# Design review: a nanobody against an ArsR/SmtB family transcription factor

The target was an ArsR/SmtB family transcription factor from Salinispora arenicola.

Target sequence: MVVHLFLLAGRYPGSPTCTARSKSAMVGHFANSRYDGGMATVDVLKTLASEPRLHILQWMKQPSRHFTQQDGIDMVATGVCVKQVADKLGMTQSTASQYLAMLLQADLLIAERIGKYTYYRRNEAAIARFVEAMNREL

Starting nanobody, numbered sequentially along the chain: QVQLVESGGGLVRTGGSLRLSCAASGSLSSDYFMKWYRQAPGLQREWIATIYSSGTTHYASSVEGRFTGSRENEETVYLYLNNLEPEDTAVYYCEVVDGFDGDSYWGQGTQVTVSS

Folding the sequences together gives this model.
Amino acid sequence: MVVHLFLLAGRYPGSPTCTARSKSAMVGHFANSRYDGGMATVDVLKTLASEPRLHILQWMKQPSRHFTQQDGIDMVATGVCVKQVADKLGMTQSTASQYLAMLLQADLLIAERIGKYTYYRRNEAAIARFVEAMNREL
Amino acid sequence: QVQLVESGGGLVRTGGSLRLSCAASGSLSSDYFMKWYRQAPGLQREWIATIYSSGTTHYASSVEGRFTGSRENEETVYLYLNNLEPEDTAVYYCEVVDGFDGDSYWGQGTQVTVSS
């Protein structure tokens, strides 16, 4: 169920798509330990009040439709890197990294480092909890 | 389906200015955005600017400070090219991205030529 990710570690020869390191992996680590309840809901809403940040989550539902495939990476099970996001959204990798960090801080993404590269995927459990909370509170 | 009309290209001297436009029509969600690219002879297509439905803009470092994107209305964006140099000579392309389904549509391009 949960233990397949390490099969992909460190195996990306000849894949120039994901060359830049992401700073968001470091930021996401701090956000999750300090929030619960209603304040987290408002923070999630603030994070999603951004056209590009909302699009990132929407497109990651079916990443093969929206992002250029990287050889040897399952974009659903492992995720997409900063360059793939930046290219799709039309922004610098620095700006895309900042947006990914915001989504991580809101617990909406999971970041995984494999070799030199960081990959981001949807945090489906946290997204489901947020959707349930919105159903209850709105 | 979705139709894109690019215009505003032409011949200009070094230091001159142009305004490119990209108009999109057809079956798009209300949440779409536009990106500008350029392609010089023999080079790969380069992303240069993005204009979101909100009007928020992003630029490649190669053009930041000289090019300015703006949204005219729901269908049309402009790209103002200022202080043009011969290195800016390229075919300029507009891409429209539907924000919800992520589908992309491309225009045919408009030529910009900057003479010495």
């Amino acid at each position: 169920m949960v233990v397949h990710l390490f099969l992909l570690a460190g195996r990306y020869p000849g894949s120039p798509t994901c060359t830049a390191r992401s700073k968001s992996a470091m930021v996401g680590h701090f956000a999750n330990s300090r929030y619960d309840g209603g304040m987290a809901t408002v923070d999630v809403l603030k994070t999603l009040a951004s056209e590009p940040r909302l699009h990132i989550l929407q497109w990651m539902k079916q990443p093969s439709r929206h992002f250029t495939q990287q050889d040897g990476i399952d974009m659903v099970a492992t995720g997409v890197c900063v360059k793939q996001v930046a290219d799709k959204l039309g922004m610098t990798q620095s700006t895309a990294s900042q947006y990914l960090a915001m989504l991580l801080q809101a617990d909406l993404l999971i970041a995984e480092r494999i070799g030199k590269y960081t990959y981001y995927r949807r945090n489906e459990a946290a997204i489901a909890r947020f959707v349930e909370a919105m159903n209850r509170e709105l | 389906q979705v139709q894109l009309v690019e215009s505003g290209g032409g011949l200009v001297r070094t230091g001159g200015s142009l305004r490119l436009s990209c108009a999109a029509s057809g079956s798009l969600s209300s949440d779409y955005f536009m990106k500008w690219y350029r392609q010089a002879p023999g080079l790969q297509r380069e992303w240069i600017a993005t204009i979101y439905s909100s009007g928020t803009t992003h630029y490649a470092s190669s053009v930041e400070g000289r090019f300015t994107g703006s949204r005219e209305n729901e269908e049309t964006v402009y790209l103002y090219l200022n202080n043009l140099e011969p290195e800016d000579t390229a075919v300029y392309y507009c891409e429209v991205v539907d924000g919800f389904d992520g589908d992309s549509y491309w225009g045919q391009g408009t030529q910009v030529t900057v003479s010495s």

All structures and outcomes here were predicted rather than measured, and real binding may differ.

## F100N/D101E

With F100N/D101E, predicted binding came out about equal to that of the starting nanobody, which remained the working design. In CDR3, N100 only grazed the target, as F100 had. E101 kept the backbone hydrogen bond to target H66 and added a salt bridge with target R65, for no net benefit.

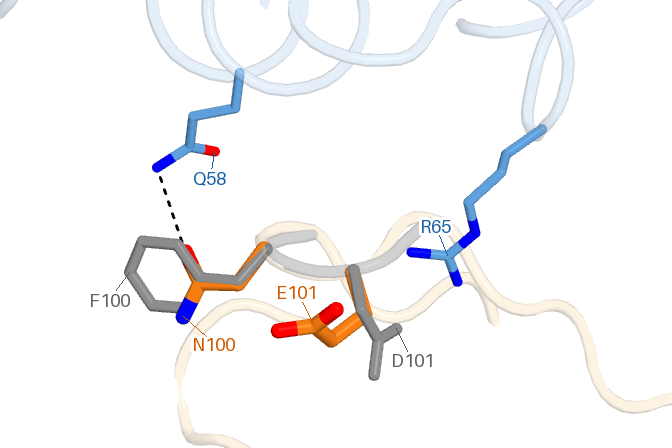
F100N/D101E near target Q58 and R65, with old side chains gray, new ones orange and target residues blue. Here and below, any dashes link polar atoms that lie close in one sampled model; a bond that most other predictions lack is treated as absent in the text.

## G99K

Set against the working design, the G99K mutant was predicted to bind far worse. The backbone of G99 in CDR3 had hydrogen-bonded to target W59, but with lysine the nanobody could not be placed reliably. Such a close backbone approach may have left no room for a long side chain.

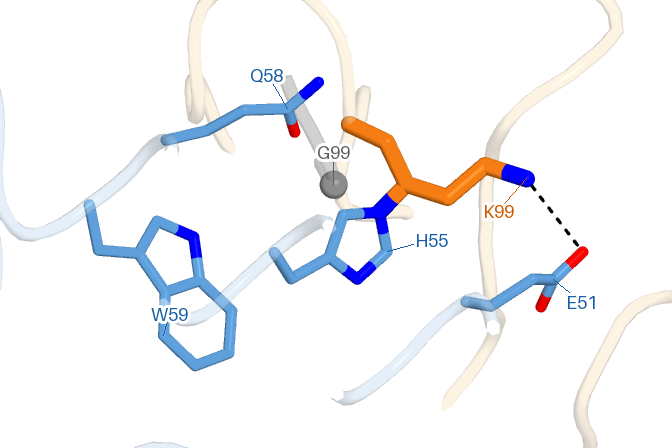
G99K with target E51, H55, Q58 and W59.

## F100Y

F100Y was neutral for predicted binding and was not kept. The CDR3 phenylalanine had brushed target Q58 and W59, whereas tyrosine rested against Q58. That closer contact apparently added little.

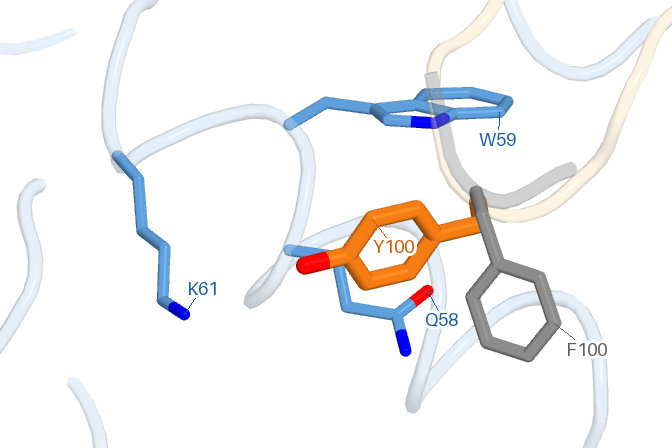
F100Y with target Q58, W59 and K61.

## Y59H/D103S

The Y59H/D103S mutant bound the target worse in the prediction. Binder position 59 in CDR2 made only glancing contact with target T92 as either residue. In CDR3, S103 lost the aspartate's salt bridge with target R65 and formed nothing lasting instead. That uncompensated loss was a possible cause, but neither replacement was tested alone.

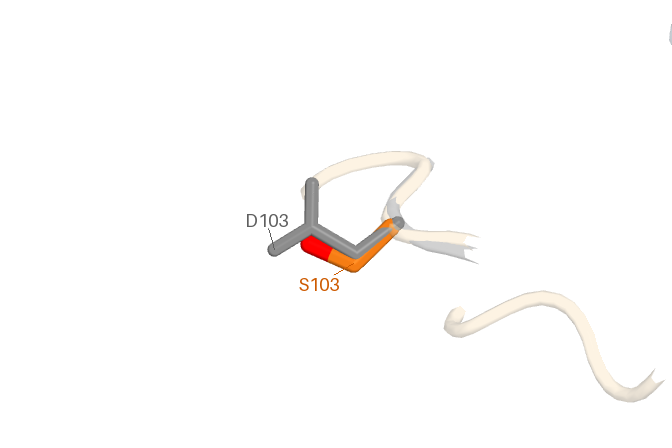
D103S, with no target residue near enough to draw.

## G99M

After G99M, the modelled interface was plausibly far less stable. No dependable pose remained to support the CDR3 backbone bond to target W59. Methionine is uncharged, so bulk or loss of glycine's flexibility seemed a better explanation for this position than lysine's charge.

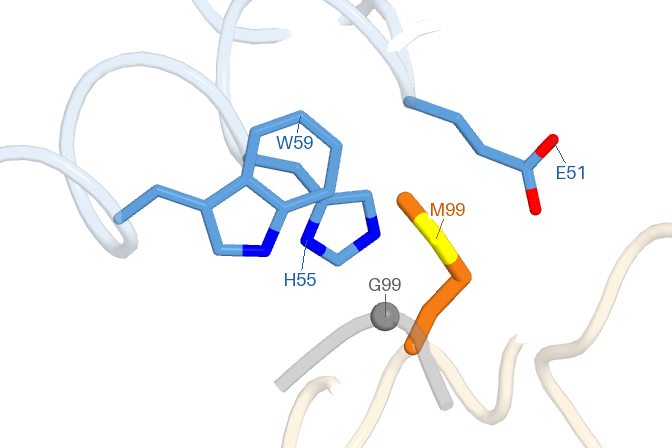
G99M with target E51, H55 and W59.

## F33S

With F33S, computed binding came out far weaker than for the working design. The CDR1 ring had lain against H55 and W59 on a target helix, and the mutant found no convincing pose. A small polar serine probably could not cover those aromatic side chains.

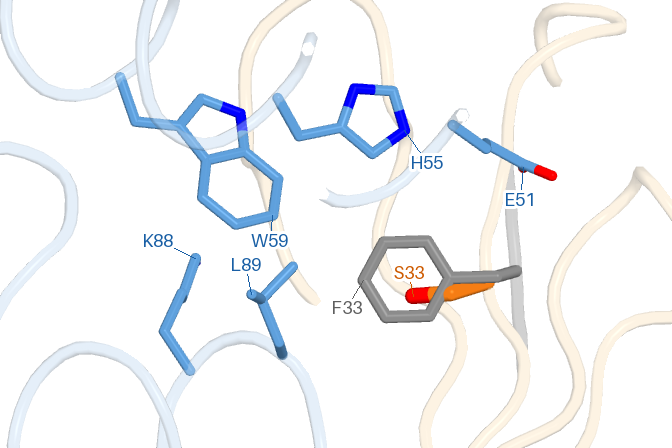
F33S overlaid on the earlier pose, with target E51, H55, W59, K88 and L89.

## K35N

Compared with the working design, the K35N mutant was far inferior in predicted binding. K35 in CDR1 had hydrogen-bonded to the backbone of target D87 and K88 and leaned on G90. Lysine's amine suits the exposed carbonyls at a helix end. Asparagine, probably too short to reach them, left the pose uncertain.

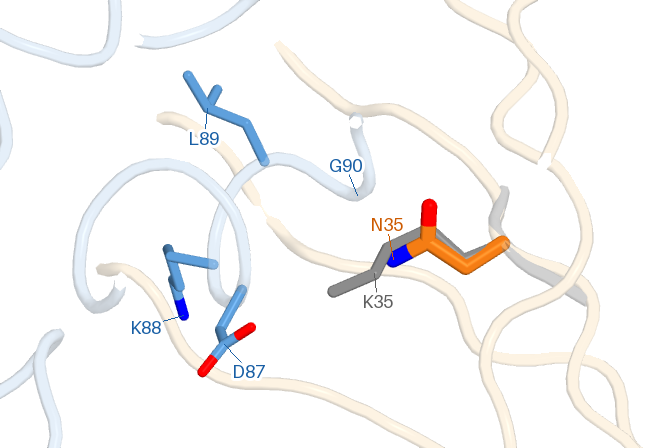
K35N overlaid on the earlier pose, with target D87, K88, L89 and G90.

## G102H

G102H was strongly unfavorable for predicted binding. This CDR3 glycine had made a backbone hydrogen bond to target K88, whereas the mutant had no reliable placement. The ring may have crowded the interface, or the loop may have needed backbone angles that favor glycine.

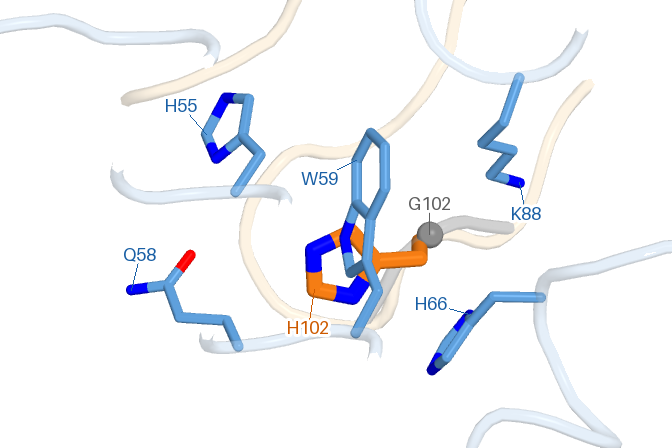
G102H overlaid on the earlier pose, with target H55, Q58, W59, H66 and K88.

## S104N

The S104N mutant was expected to bind about the same and was set aside. Serine in CDR3 had only skimmed target K88, and asparagine made no lasting contact, so there was apparently little to lose.

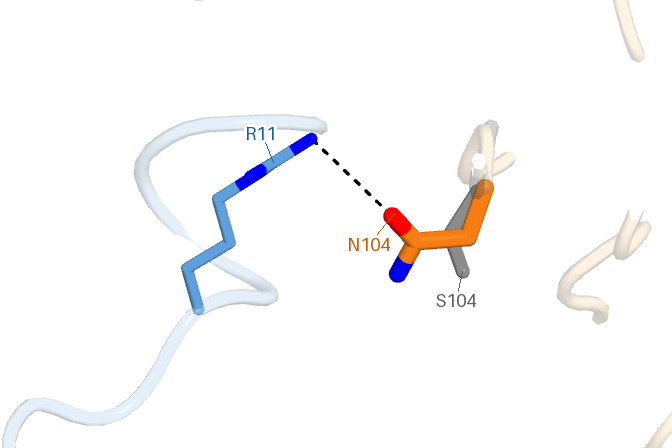
S104N with target R11.

## G99S/D101E

The predicted interface after G99S/D101E was plausibly much less stable. The original CDR3 residues had made backbone bonds to target W59 and H66, but the mutant's pose was unresolved. Since E101 had been tolerated alongside F100N, suspicion fell on position 99, where even serine may have been too large or too restrictive.

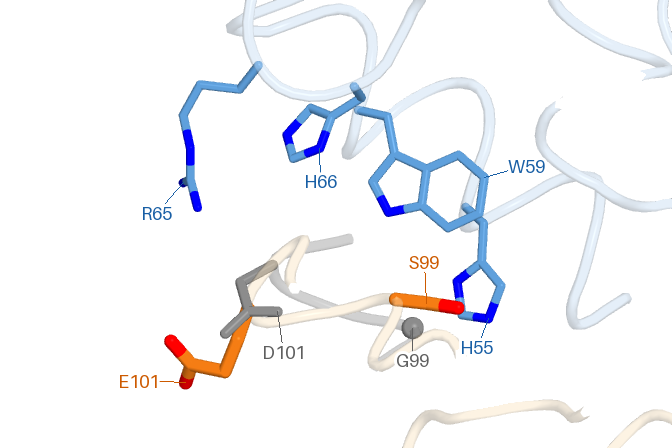
G99S/D101E overlaid on the earlier pose, with target H55, W59, R65 and H66.

## S53G

With S53G, predicted binding came out level with the working design, which stayed unchanged. This CDR2 position lost its side-chain hydrogen bond to target E51 but kept its backbone bond, suggesting that the hydroxyl was dispensable.

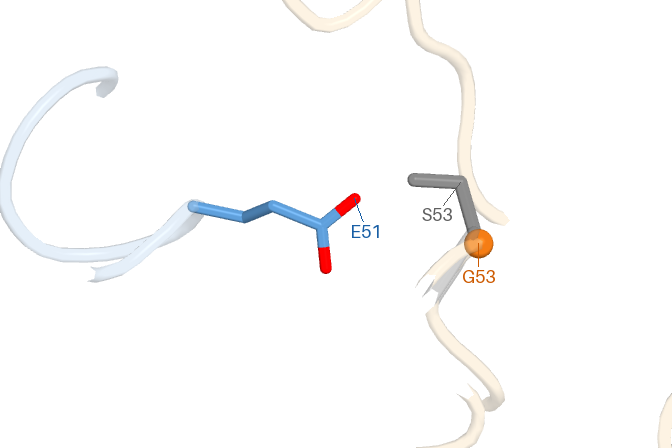
S53G with target E51.

## K35Y

Against the working design, the K35Y mutant's computed binding was far inferior. Lysine's bonds to the backbone of target D87 and K88 gave way to an uncertain pose. Together with K35N, this suggested that the site needed a long, flexible, positively charged donor.

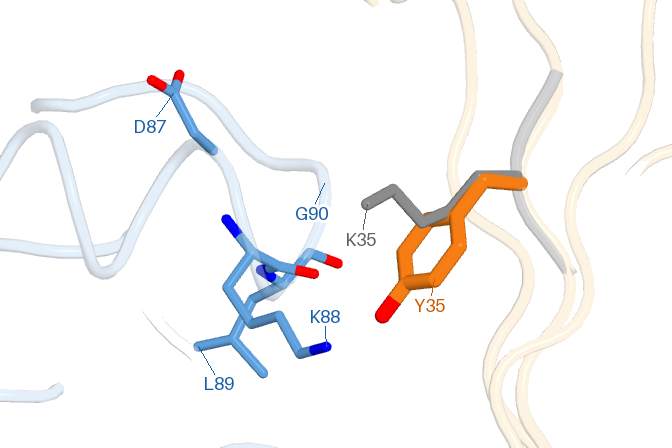
K35Y overlaid on the earlier pose, with target D87, K88, L89 and G90.

## Y32V

Y32V was neutral for modelled binding and was not adopted. The CDR1 tyrosine had scarcely reached target E51, and valine made no consistent contact. Unlike its neighbor F33, this aromatic seemed to contribute little.

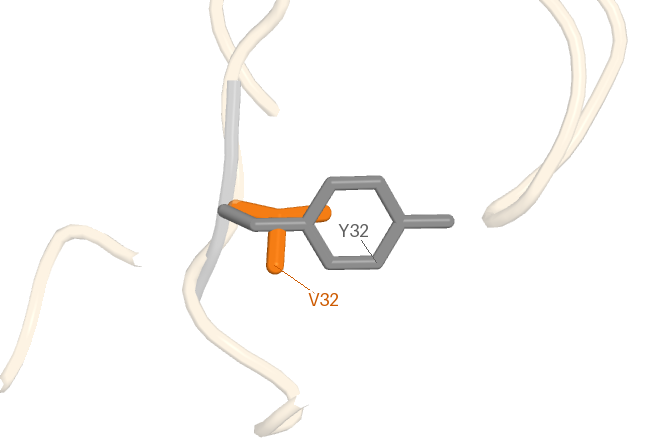
Y32V, with no target residue near enough to draw.

## D31S

The D31S mutant was predicted to bind the target better and became the working design. D31 in CDR1 had packed against and hydrogen-bonded to target H55, but it also held a negative charge near target E51. Serine touched both only lightly. Relief of the repulsion probably outweighed the lost contacts.

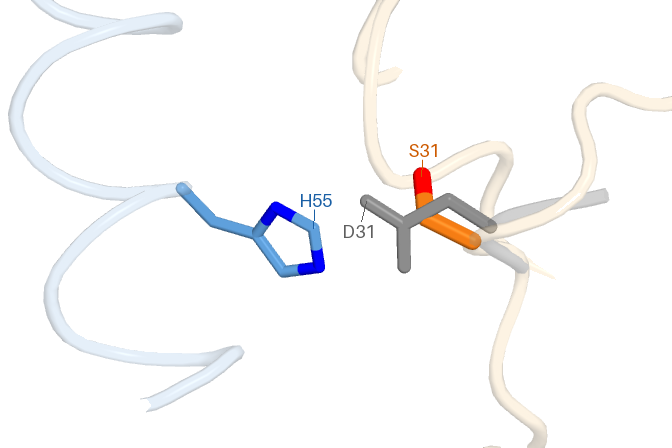
D31S with target H55.

## H58Y

After H58Y, the modelled interface was plausibly more stable, and the replacement joined D31S in the working design. In CDR2, H58 had rested on target M91. Tyrosine packed against target M91, T95 and Y99 and hydrogen-bonded to Y99. Its larger ring and hydroxyl apparently suited this partly hydrophobic, partly polar patch.

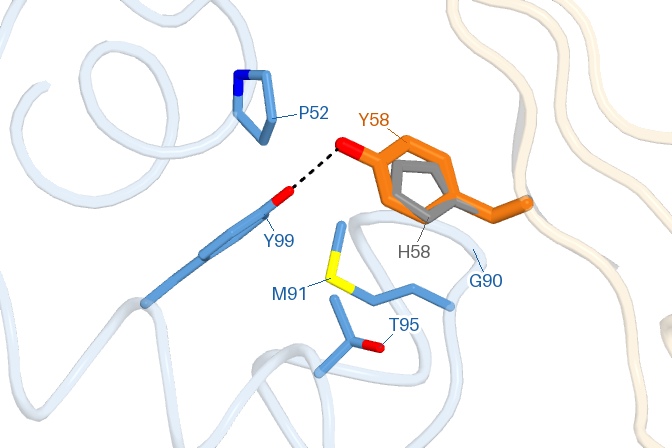
H58Y with target P52, G90, M91, T95 and Y99.

## S53N/G102Q

With S53N/G102Q, predicted binding came out far weaker than for the working design. Binder S53 had hydrogen-bonded to target E51, and binder G102 to target K88, but the mutant yielded no trustworthy pose. G102H made the lost glycine the likelier cause, although a contribution from S53N could not be excluded.

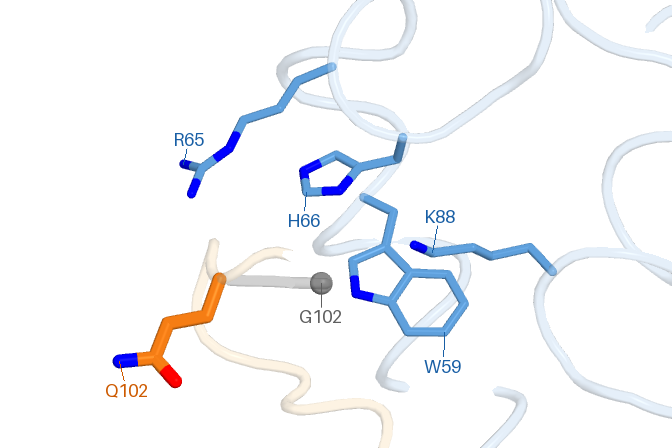
G102Q overlaid on the earlier pose, with target W59, R65, H66 and K88.

## D103P/S104N

D103P/S104N was favorable for predicted binding, and both replacements entered the working design. P103 gave up the salt bridge with target R65 and had no stable contact of its own, while N104 grazed target K88 as serine had. Elsewhere in CDR3, D98 gained a backbone hydrogen bond to target W59, D101 gained a hydrogen bond to target H66, and G102 lost its bond to target K88.

Proline may have reshaped the loop, offsetting the lost bridge in a way that S103 had not. S104N alone had been neutral in an earlier background, but D103P was never isolated, so the credit belonged to the pair.

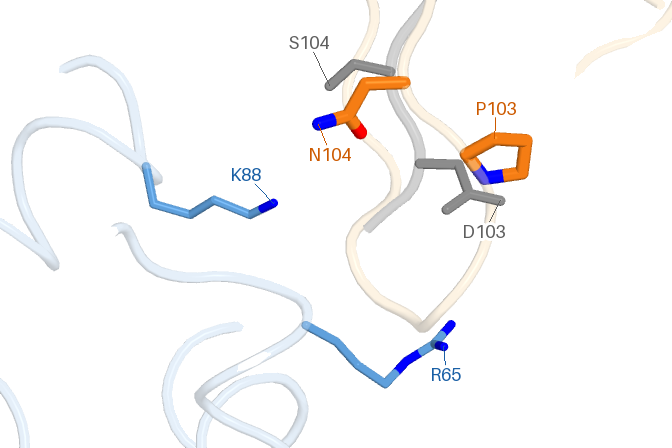
D103P/S104N with target R65 and K88.

## Y58I

The Y58I mutant was predicted to bind far worse and was dropped. Tyrosine's packing against target M91, T95 and Y99 disappeared along with its hydrogen bond, and the nanobody took a different pose with I58 against target H55. A branched aliphatic side chain probably could not stand in for the flat, polar ring of tyrosine or histidine.

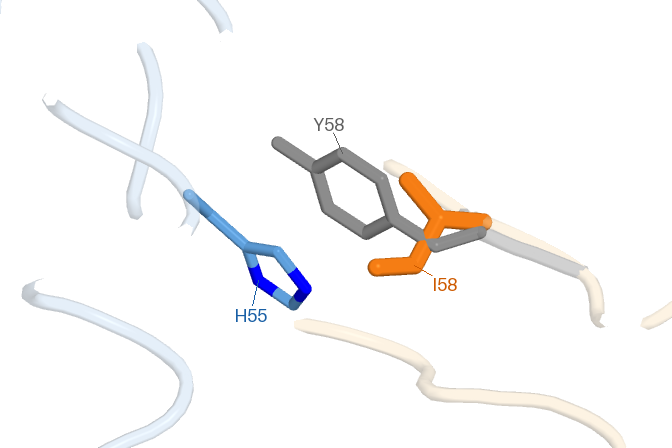
Y58I in the new pose, with target H55.

## The resulting design

The best design carried D31S/H58Y/D103P/S104N. Its predicted binding was far better than that of the starting nanobody, and its interface was modelled with confidence.

Final sequence: QVQLVESGGGLVRTGGSLRLSCAASGSLSSSYFMKWYRQAPGLQREWIATIYSSGTTYYASSVEGRFTGSRENEETVYLYLNNLEPEDTAVYYCEVVDGFDGPNYWGQGTQVTVSS

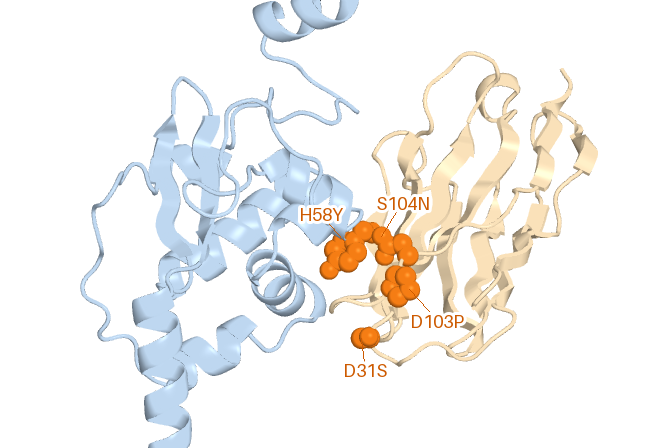
The final complex, with the target pale blue, the binder pale orange and the replaced side chains as orange spheres.

## What the predictions favored

The predictions favored aromatic side chains at two binder sites: F33 against target H55 and W59, and Y58 against target M91, T95 and Y99. They also favored binder K35, reaching the backbone of target D87 and K88. Binder W47, T50, Y52 and S54 contacted the target around E51–P52 and L89–M91, but were never varied, so their requirements remained unknown.

In CDR3, loop shape appeared to matter more than any one salt bridge. The preferred loop kept glycines at 99 and 102 and carried P103 with N104. It presented the backbone of D98 and G99 to target W59, and the acidic D101 to target R65 and H66. In CDR1, a small neutral residue was preferred at 31, while binder positions 32, 53, 100 and 104 each tolerated at least one replacement.

The predictions argued against an acidic residue at binder position 31 beside target E51, side chains at binder 99 or 102, loss of the rings at 33 or 58, and replacement of K35.